# Designing a minibinder against a thioesterase family protein

A phenylalanine stands out on the surface of our target, a thioesterase family protein from Gammaproteobacteria. It sits in a strand, offering a ring for packing and a backbone for hydrogen bonding, and our 70-residue minibinder begins in contact with both.

Target sequence: MRVTMPTPEQVRQLPELARVRVPKEWEDMNGHVNVKHHLTMYDLTSDPLLELLGISEEWVRTQRVGLFDLEHHIWFLQEVHVGEEISLFLRFTARNEKRVQGHVFLLNITHDRLASVVEFVSAAADLDARRTVPLPVVVANGIDVLMARQRALDWTAPPSGAISI

Starting binder sequence: SVTLPNGITVEVEVDSPDVEVTIEIDPDDPDTADITIKGFEDLLLPVELTIEITGFSPGEPFSYHIRREF

This is the structural model for those sequences.
């Protein structure tokens, strides 16, 4: 299936999780910033995501449940360069009892261009038993609130066609 | 590793003896590399992957997809 990406204006309608200025140390000897560093930027969304859901670090520590990436599909669209400002935006698209599906969009603010997109599926897991568990109620409710707000948007998140929950 | 028709090369290495990693070109989408991580025992086993991507061109978007199999 051909995938249509949202515009920068559409992406800005979503919650912003992180903002990064591309550092010089990501530049290689040829003056390029390897697209693998898009993954480095996606890693920065972990703590802001919990905060967005209203979940404290203490709660995670006491409940001993984490979210683990089971599957993801990444589109690399444009390179970024040193000194450019990048923001990351989140959209949840579906969930069931144990899993959540969503997208993170990497937007180059400096040039108003979408640089990459990830579609992900994550599962809740018991950190001690090391097996999947149902999404904690507070997590599931937070996801549902966000999805309800975002259903009013007039665009849909790009499906890879390879991910289902 | 695989090299996509547009010249982009994707290489994946894993630093764990407990998993096996395969990579191939998606038969239905030549601009996508499919990466499968096959683990033996533990969903939560931390696995460190090194992904190397070369040949990327701004005019030629590409994708990769990673999934776990048990």
């Amino acid at each position: 299936m051909r995938v249509t990406m949202p515009t920068p204006e559409q992406v800005r309608q979503l919650p912003e999780l992180a903002r990064v200025r591309v550092p010089k140390e990501w530049e290689d000897m040829n003056g390029h910033v390897n697209v693998k560093h898009h993954l480095t930027m996606y890693d920065l969304t972990s703590d802001p995501l919990l905060e967005l859901l209203g979940i404290s670090e203490e709660w995670v520590r006491t409940q001993r449940v984490g979210l683990f990436d089971l599957e993801h599909h990444i589109w690399f669209l444009q390179e970024v360069h040193v000194g450019e400002e990048i923001s990351l935006f989140l959209r949840f698209t579906a969930r069931n009892e144990k899993r959540v599906q969503g997208h993170v969009f990497l937007l180059n603010i400096t040039h108003d261009r979408l640089a990459s997109v990830v579609e992900f599926v994550s599962a809740a897991a018991d950190l001690d038993a090391r097996r999947t568990v149902p999404l904690p109620v507070v997590v599931a409710n937070g996801i549902d609130v966000l999805m309800a707000r975002q259903r009013a948007l007039d665009w849909t998140a790009p499906p890879s066609g390879a991910i289902s929950i | 590793s695989v090299t996509l028709p547009n010249g982009i090369t994707v290489e994946v290495e894993v630093d764990s003896p407990d998993v096996e990693v395969t990579i191939e070109i998606d038969p239905d989408d030549p601009d996508t590399a499919d990466i499968t991580i096959k683990g033996f025992e533990d969903l939560l086993l931390p696995v460190e992957l090194t992904i190397e991507i070369t040949g990327f061109s701004p005019g030629e978007p590409f994708s990769y997809h990673i999934r776990r199999e048990f």

Every structure and every statement about binding here comes from calculation, with no experimental measurement behind it.

That phenylalanine is target Phe76. The binder's sixth strand runs antiparallel to its strand, with binder Phe62, Tyr64, Ile66 and Arg68 making backbone hydrogen bonds to target Phe76, Ile74, His72 and Leu70, respectively. Binder Ile53 and Phe56 lie against target Val35 and Phe76, while the binder's helix meets target Phe68 and Arg131.

A script picks the changes. Each round starts from, and is compared with, the best design so far, which we call the baseline.

## 1. Tyr64Asp

We begin with Tyr64Asp, and predicted binding is essentially unchanged. In the binder's pairing strand, tyrosine rests against target Leu39, Ile74 and Phe76. The smaller, charged aspartate keeps the Phe76 contact and the backbone bond to Ile74 but gives up the other packing, and binder Ile66 stops packing against target His72. The surviving strand pairing may explain the tolerance. The baseline keeps tyrosine.

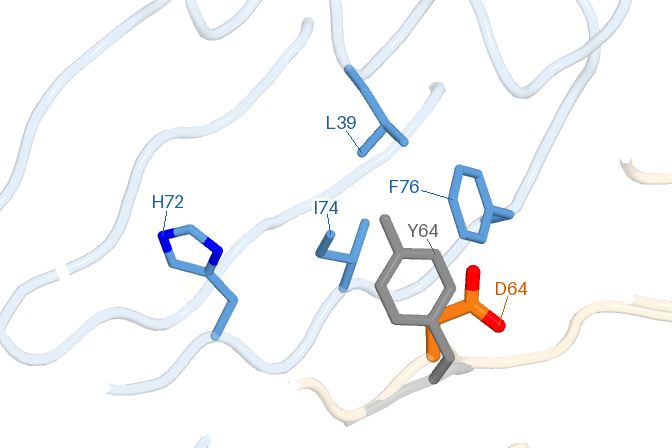
Tyr64Asp, with the old side chain in gray, the new one in orange, and target Leu39, His72, Ile74 and Phe76 in blue. The close-ups each come from a single predicted structure, whose polar contacts are dashed; some don't hold up in repeat predictions, and the text doesn't count them.

## 2. Phe62Lys

With Phe62Lys, predicted affinity falls sharply. Binder Phe62 sits at the start of the pairing strand, touching target Val35 and Phe76, and the lysine variant has no reliable modelled position on the target. A flexible, charged chain is probably a poor substitute for a nonpolar ring on this greasy patch. The change is discarded.

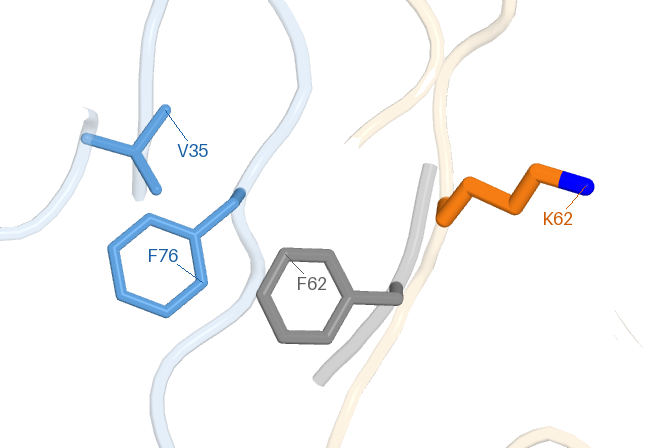
Phe62Lys laid onto the earlier design's pose, beside target Val35 and Phe76.

## 3. Arg68Trp

Arg68Trp reduces predicted binding. At the other end of the strand, binder Arg68 pairs with target Leu70 through the backbone. Tryptophan could in principle do the same, so its bulk or the lost charge may be responsible, but the variant's placement is too uncertain to tell. Arginine stays.

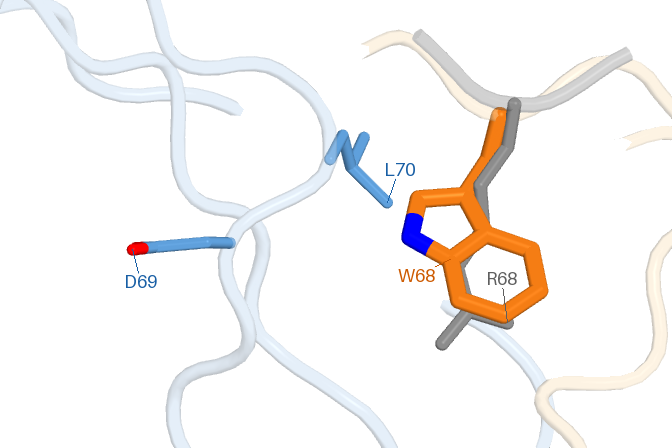
Arg68Trp with target Asp69 and Leu70.

## 4. Ser63Ala

Next comes Ser63Ala, and predicted affinity falls. This strand serine hydrogen-bonds to target His73 and nestles against His73 and Trp75. Alanine lacks only the hydroxyl, which suggests that the polar contact matters, although there is no dependable model of the new complex to confirm it. We keep serine.

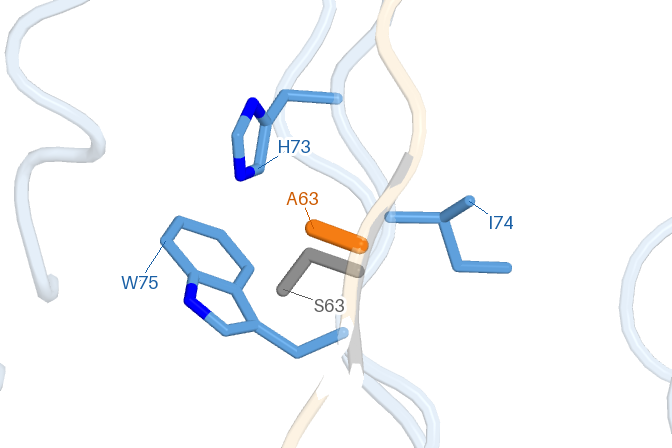
Ser63Ala beside target His73, Ile74 and Trp75.

## 5. Leu44Lys/Arg67Ala

The double change Leu44Lys/Arg67Ala leaves predicted binding reduced. In the baseline, Leu44 of the binder's helix touches target Phe68, and Arg67 of its strand forms a salt bridge with target Glu71. One change puts a charge at a hydrophobic contact, and the other takes a charge out of an ion pair. Either could hurt, and the variant cannot be placed with confidence. Neither is carried forward.

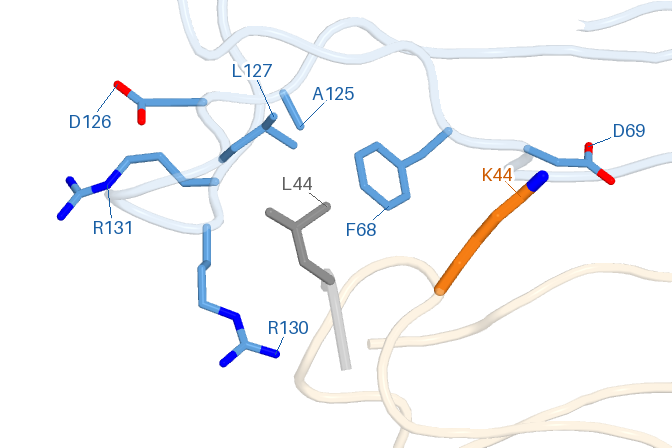
Leu44Lys laid onto the earlier design's pose, with nearby target residues including Phe68, Arg130 and Arg131.

## 6. Leu43Thr

After Leu43Thr, predicted affinity stays about level. This helix leucine leans on target Arg131, whereas the shorter, more polar threonine only grazes target Arg130. Binder Leu44 and Phe62 lose their packing with target Phe68 and Val35, respectively, while binder Pro58 gains contact with target Glu79. The reshuffle brings no clear advantage, so the baseline stands.

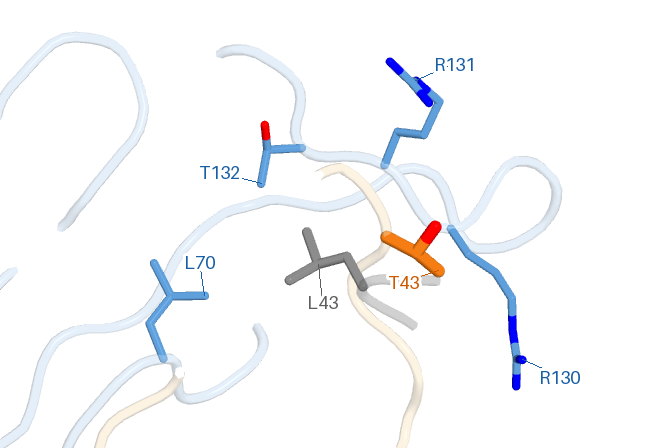
Leu43Thr with target Leu70, Arg130, Arg131 and Thr132.

## 7. Leu45Ile

Leu45Ile leaves predicted binding much as it was. Both isomers are hydrophobic, and from this helix position each merely brushes target Arg130. With so little contact in this design, moving the side chain's branch point seems to matter little. Leucine is retained.

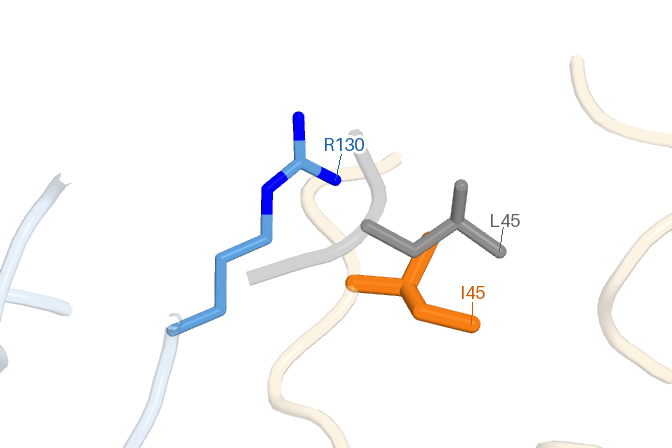
Leu45Ile next to target Arg130.

## 8. Ser63Trp

With Ser63Trp, predicted binding is greatly reduced. Serine fits against target His73 and Trp75, while the tryptophan variant finds no convincing bound arrangement. Like alanine, tryptophan lacks the hydroxyl that bonds to His73, and its large ring may also crowd the target's rings, which would account for the heavier penalty. Serine stays again.

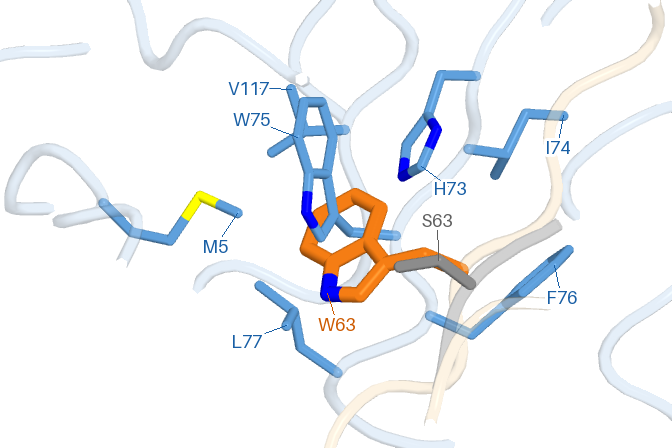
Ser63Trp laid onto the earlier design's pose, among target residues including His73, Ile74, Trp75 and Phe76.

## 9. His65Tyr

His65Tyr makes predicted affinity fall steeply. From the middle of the pairing strand, binder His65 hydrogen-bonds to target Glu71 and His73 and also packs against target Ala162 and Ile163. The tyrosine variant yields no trustworthy complex. Although still aromatic, tyrosine is longer and presumably cannot reproduce the bonding geometry of histidine's ring nitrogens. The change is dropped.

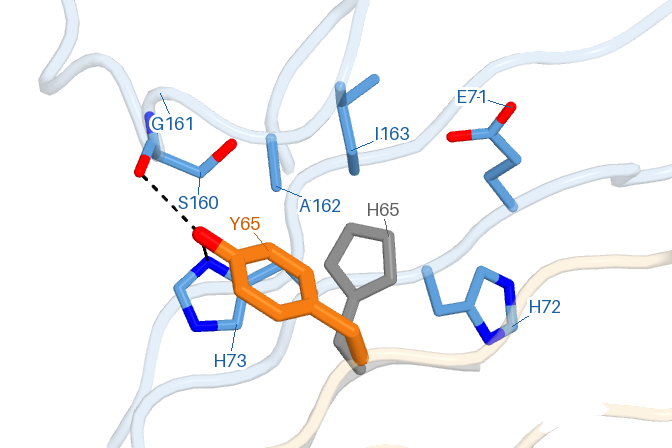
His65Tyr with target residues including Glu71, His73, Ala162 and Ile163.

## 10. Glu52Thr/His65Asn

Under Glu52Thr/His65Asn, predicted binding is strongly reduced. Glu52, in the binder's fifth strand, has only a glancing contact with target Lys36, while binder His65 is closely engaged with target Glu71 and His73. Asparagine can hydrogen-bond but has no ring to pack, making it the likelier cause. Still, the changes come together and the variant's placement is uncertain, so we cannot assign blame. Both are set aside.

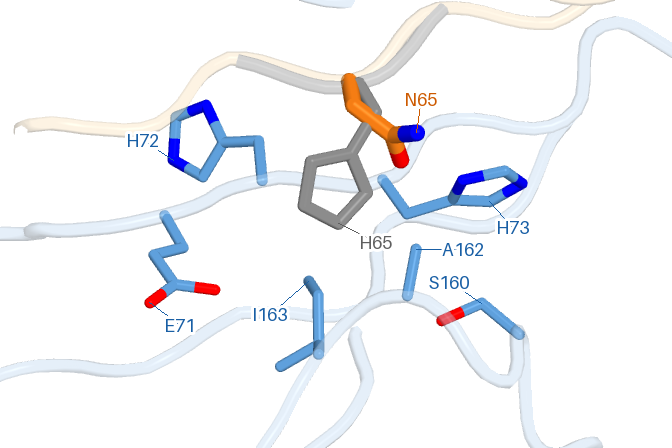
His65Asn with target residues including Glu71, His73, Ala162 and Ile163.

## 11. Ile66Val

With Ile66Val, predicted affinity rises. Both residues pair with the backbone of target His72 and pack against that residue. Valine is one carbon smaller and keeps the beta branching that suits a strand, but the matching contacts do not explain the gain. Val66 enters the baseline.

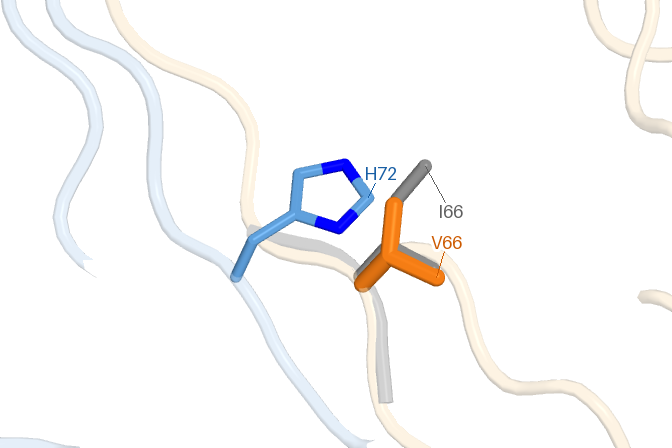
Ile66Val against target His72.

## 12. Phe62Tyr

Phe62Tyr brings a large fall in predicted affinity. The baseline ring lies on target Val35 and Phe76, and once a hydroxyl is added the binder can no longer be positioned reliably. Together with the lysine result, this suggests that the patch accepts polar groups poorly at this position, even on an aromatic ring. Phenylalanine remains.

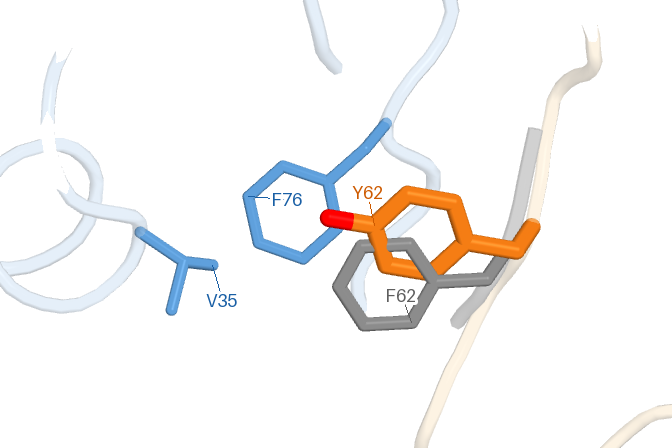
Phe62Tyr beside target Val35 and Phe76.

## 13. Glu52Asp

The change is Glu52Asp, and predicted binding is reduced. In the current baseline, binder Glu52 forms a salt bridge from the fifth strand to target Lys36, and aspartate forms it too. The shorter chain may hold that bridge less comfortably or suit the strand less well, but the contacts alone give no reason. We keep glutamate.

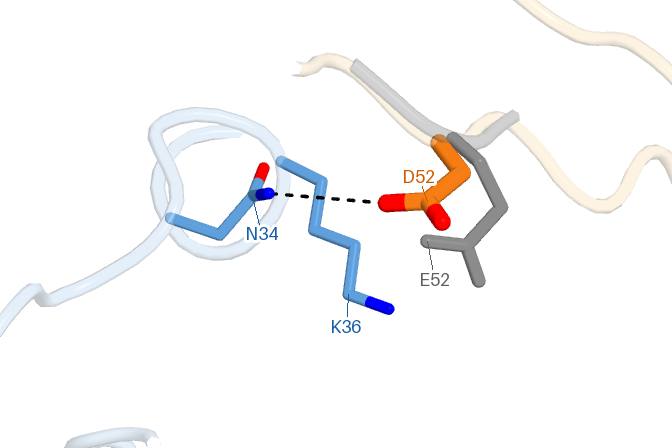
Glu52Asp with target Asn34 and Lys36.

## 14. Phe62Gly

Phe62Gly reduces predicted binding severely. Glycine leaves no side chain to cover target Val35 and Phe76, and its flexibility may loosen the backbone pairing with Phe76. No credible complex emerges. Lysine, tyrosine and glycine all point toward a preference for a large, wholly nonpolar side chain, and the baseline keeps Phe62.

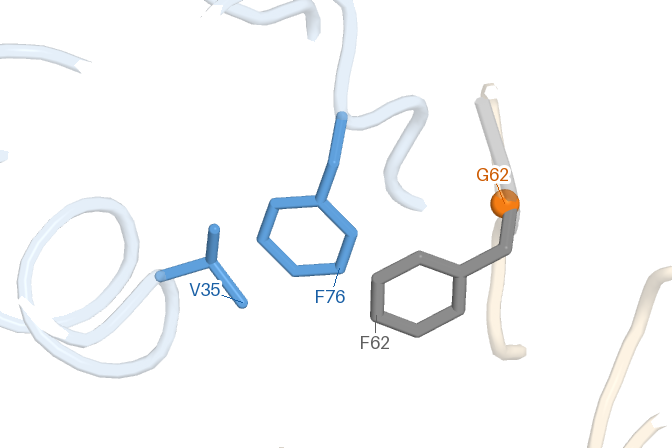
Phe62Gly beside target Val35 and Phe76.

## 15. Pro46Asn/Phe56Trp

With Pro46Asn/Phe56Trp, predicted binding is improved. In the helix, binder Pro46 touches target Arg130, while asparagine makes no lasting contact. At loop position 56, the broader tryptophan ring keeps phenylalanine's contacts with target Val35, Phe76 and Gln78, and trades Glu79 for Leu77.

The surroundings adjust too. Binder Asp42 now meets target Arg130, binder Pro58 meets target Glu79, and binder Gly59 forms a backbone bond with target Leu77. Lost are the backbone bond from binder Leu44 to target Arg130 and the packing of binder Pro61 and Phe62 against target Leu77 and Val35, respectively. More aromatic surface on a hydrophobic patch is a plausible benefit, but neither change is tested alone. Both join the baseline.

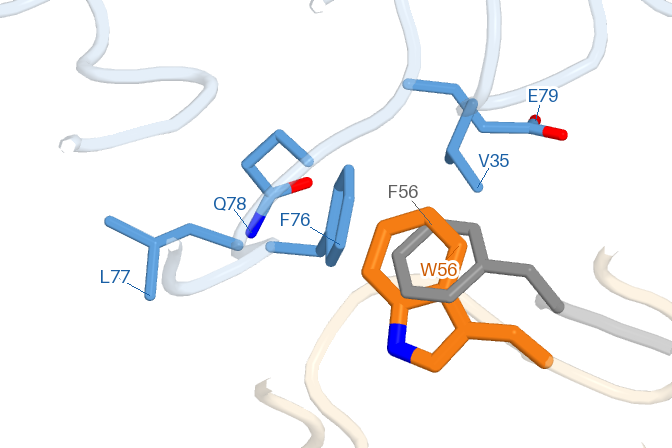
Phe56Trp with target Val35, Phe76, Leu77, Gln78 and Glu79.

## 16. Pro58Gly

Following Pro58Gly, predicted affinity rises. This loop proline rests on target Glu79, whereas glycine only skims target Leu77, Gln78 and Glu79, and binder Gly59 loses its backbone bond to Leu77. Elsewhere, binder Asn46 gains packing against target Arg130, and binder Ser63 gains a hydrogen bond to the backbone of target Ile74. A more flexible loop may let the rest of the interface settle. Gly58 is carried forward.

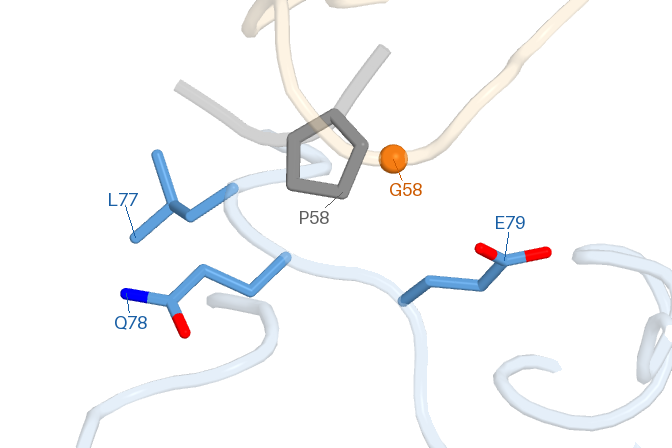
Pro58Gly near target Leu77, Gln78 and Glu79.

## 17. Tyr64Phe

Tyr64Phe sharply reduces predicted binding. Phenylalanine preserves tyrosine's packing against target Leu39, Ile74 and Phe76, along with the backbone bond to Ile74. The differences appear in the helix: binder Glu41 loses its contact with target Arg131 and its hydrogen bonds to Thr132, while binder Leu44 gains packing against target Phe68, Leu127 and Arg130.

That shift may be the cost, since the local contacts offer no explanation. Aspartate is tolerated in round 1, so a polar group may help here, though that comparison uses a different baseline. Tyrosine stays.

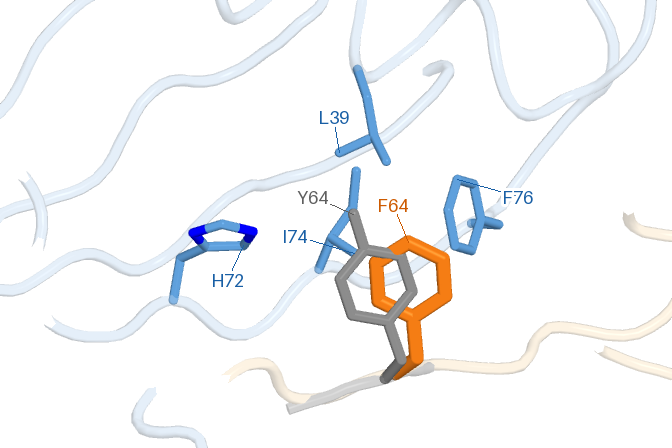
Tyr64Phe with target Leu39, His72, Ile74 and Phe76.

## 18. Gly59Lys

With Gly59Lys, predicted binding is about the same. The loop glycine has no persistent target contact, and lysine hardly reaches target Leu77, probably leaving its charge in solvent. Binder Gly58 gains a backbone bond with target Glu79, to no evident benefit. The baseline keeps Gly59.

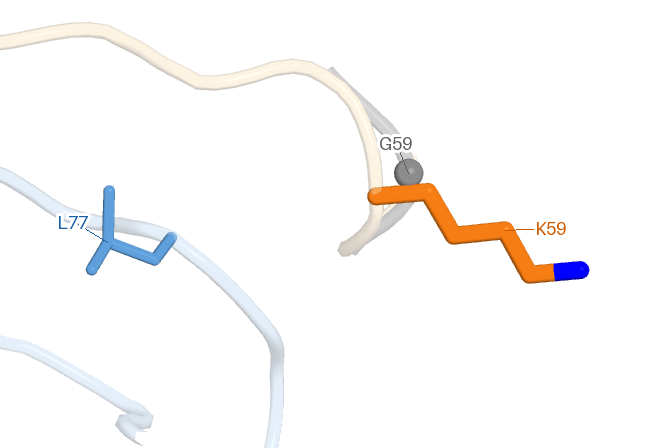
Gly59Lys near target Leu77.

## 19. Ser1Gly

Ser1Gly improves predicted binding. At the binder's amino terminus, neither residue stays in contact with the target. Binder Leu45 gains packing against target Thr132, but the contacts do not show how removing a terminal side chain would cause that, so any effect is presumably indirect. Gly1 is adopted.

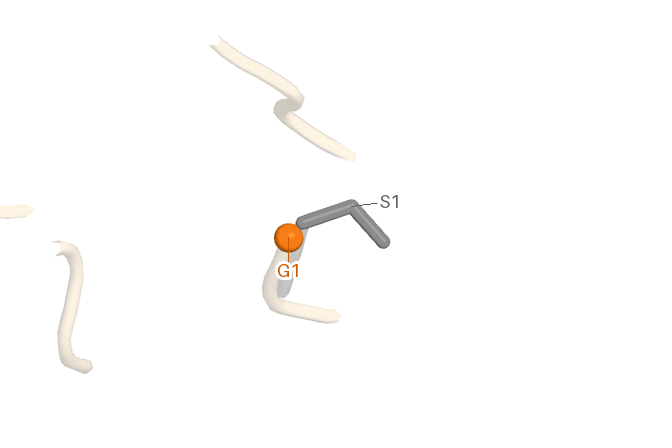
Ser1Gly, with no target residue close enough to be drawn.

## The resulting design and what the target wants

The best design overall is the round 19 baseline, carrying Ser1Gly/Pro46Asn/Phe56Trp/Pro58Gly/Ile66Val. Its predicted binding is greatly improved over the start, and its interface is modelled with confidence.

Final binder sequence: GVTLPNGITVEVEVDSPDVEVTIEIDPDDPDTADITIKGFEDLLLNVELTIEITGWSGGEPFSYHVRREF

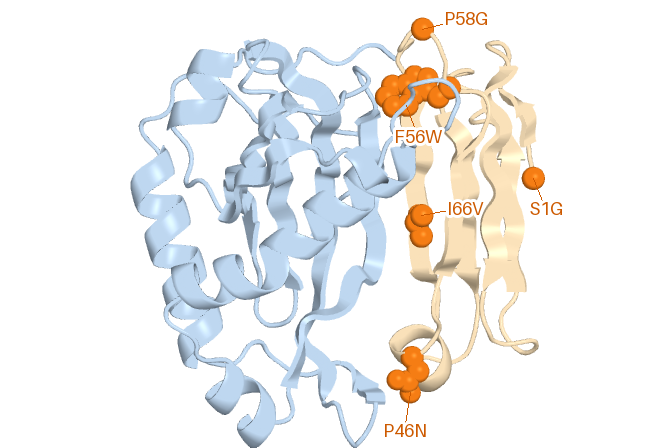
The whole final complex, with the target in pale blue, the binder in pale orange and the side chains that differ from the start as orange spheres.

The predictions favor a binder strand paired along target Leu70 to Phe76, with side chains matched to each stretch. Binder position 62 prefers a nonpolar phenylalanine against target Phe76, position 63 a small hydroxyl residue beside target His73, and position 65 a histidine that bonds to target Glu71 and His73. Tyrosine serves at binder position 64, and valine is preferred to isoleucine at 66. Binder Arg67 and Arg68 finish in salt bridges with target Glu71 and Asp69, respectively, although Arg67 is never changed alone.

Beside the strand, the favored design covers target Val35 and Phe76 with binder Ile53 and Trp56, the latter tested only together with Asn46. Glycine is preferred to proline at binder position 58, and glutamate to aspartate at 52. In the helix, binder Glu41 hydrogen-bonds to target Thr132, while binder Leu45 ends up packed among target Phe68, Ala125 and Arg130 to Thr132.

The predictions argue against adding polarity or removing the ring at binder position 62, losing the hydroxyl at 63, and placing larger aromatics at 63, 65 or 68. They also disfavor phenylalanine at 64. Along this strand, even adding or removing a single hydroxyl can carry a large cost in predicted affinity.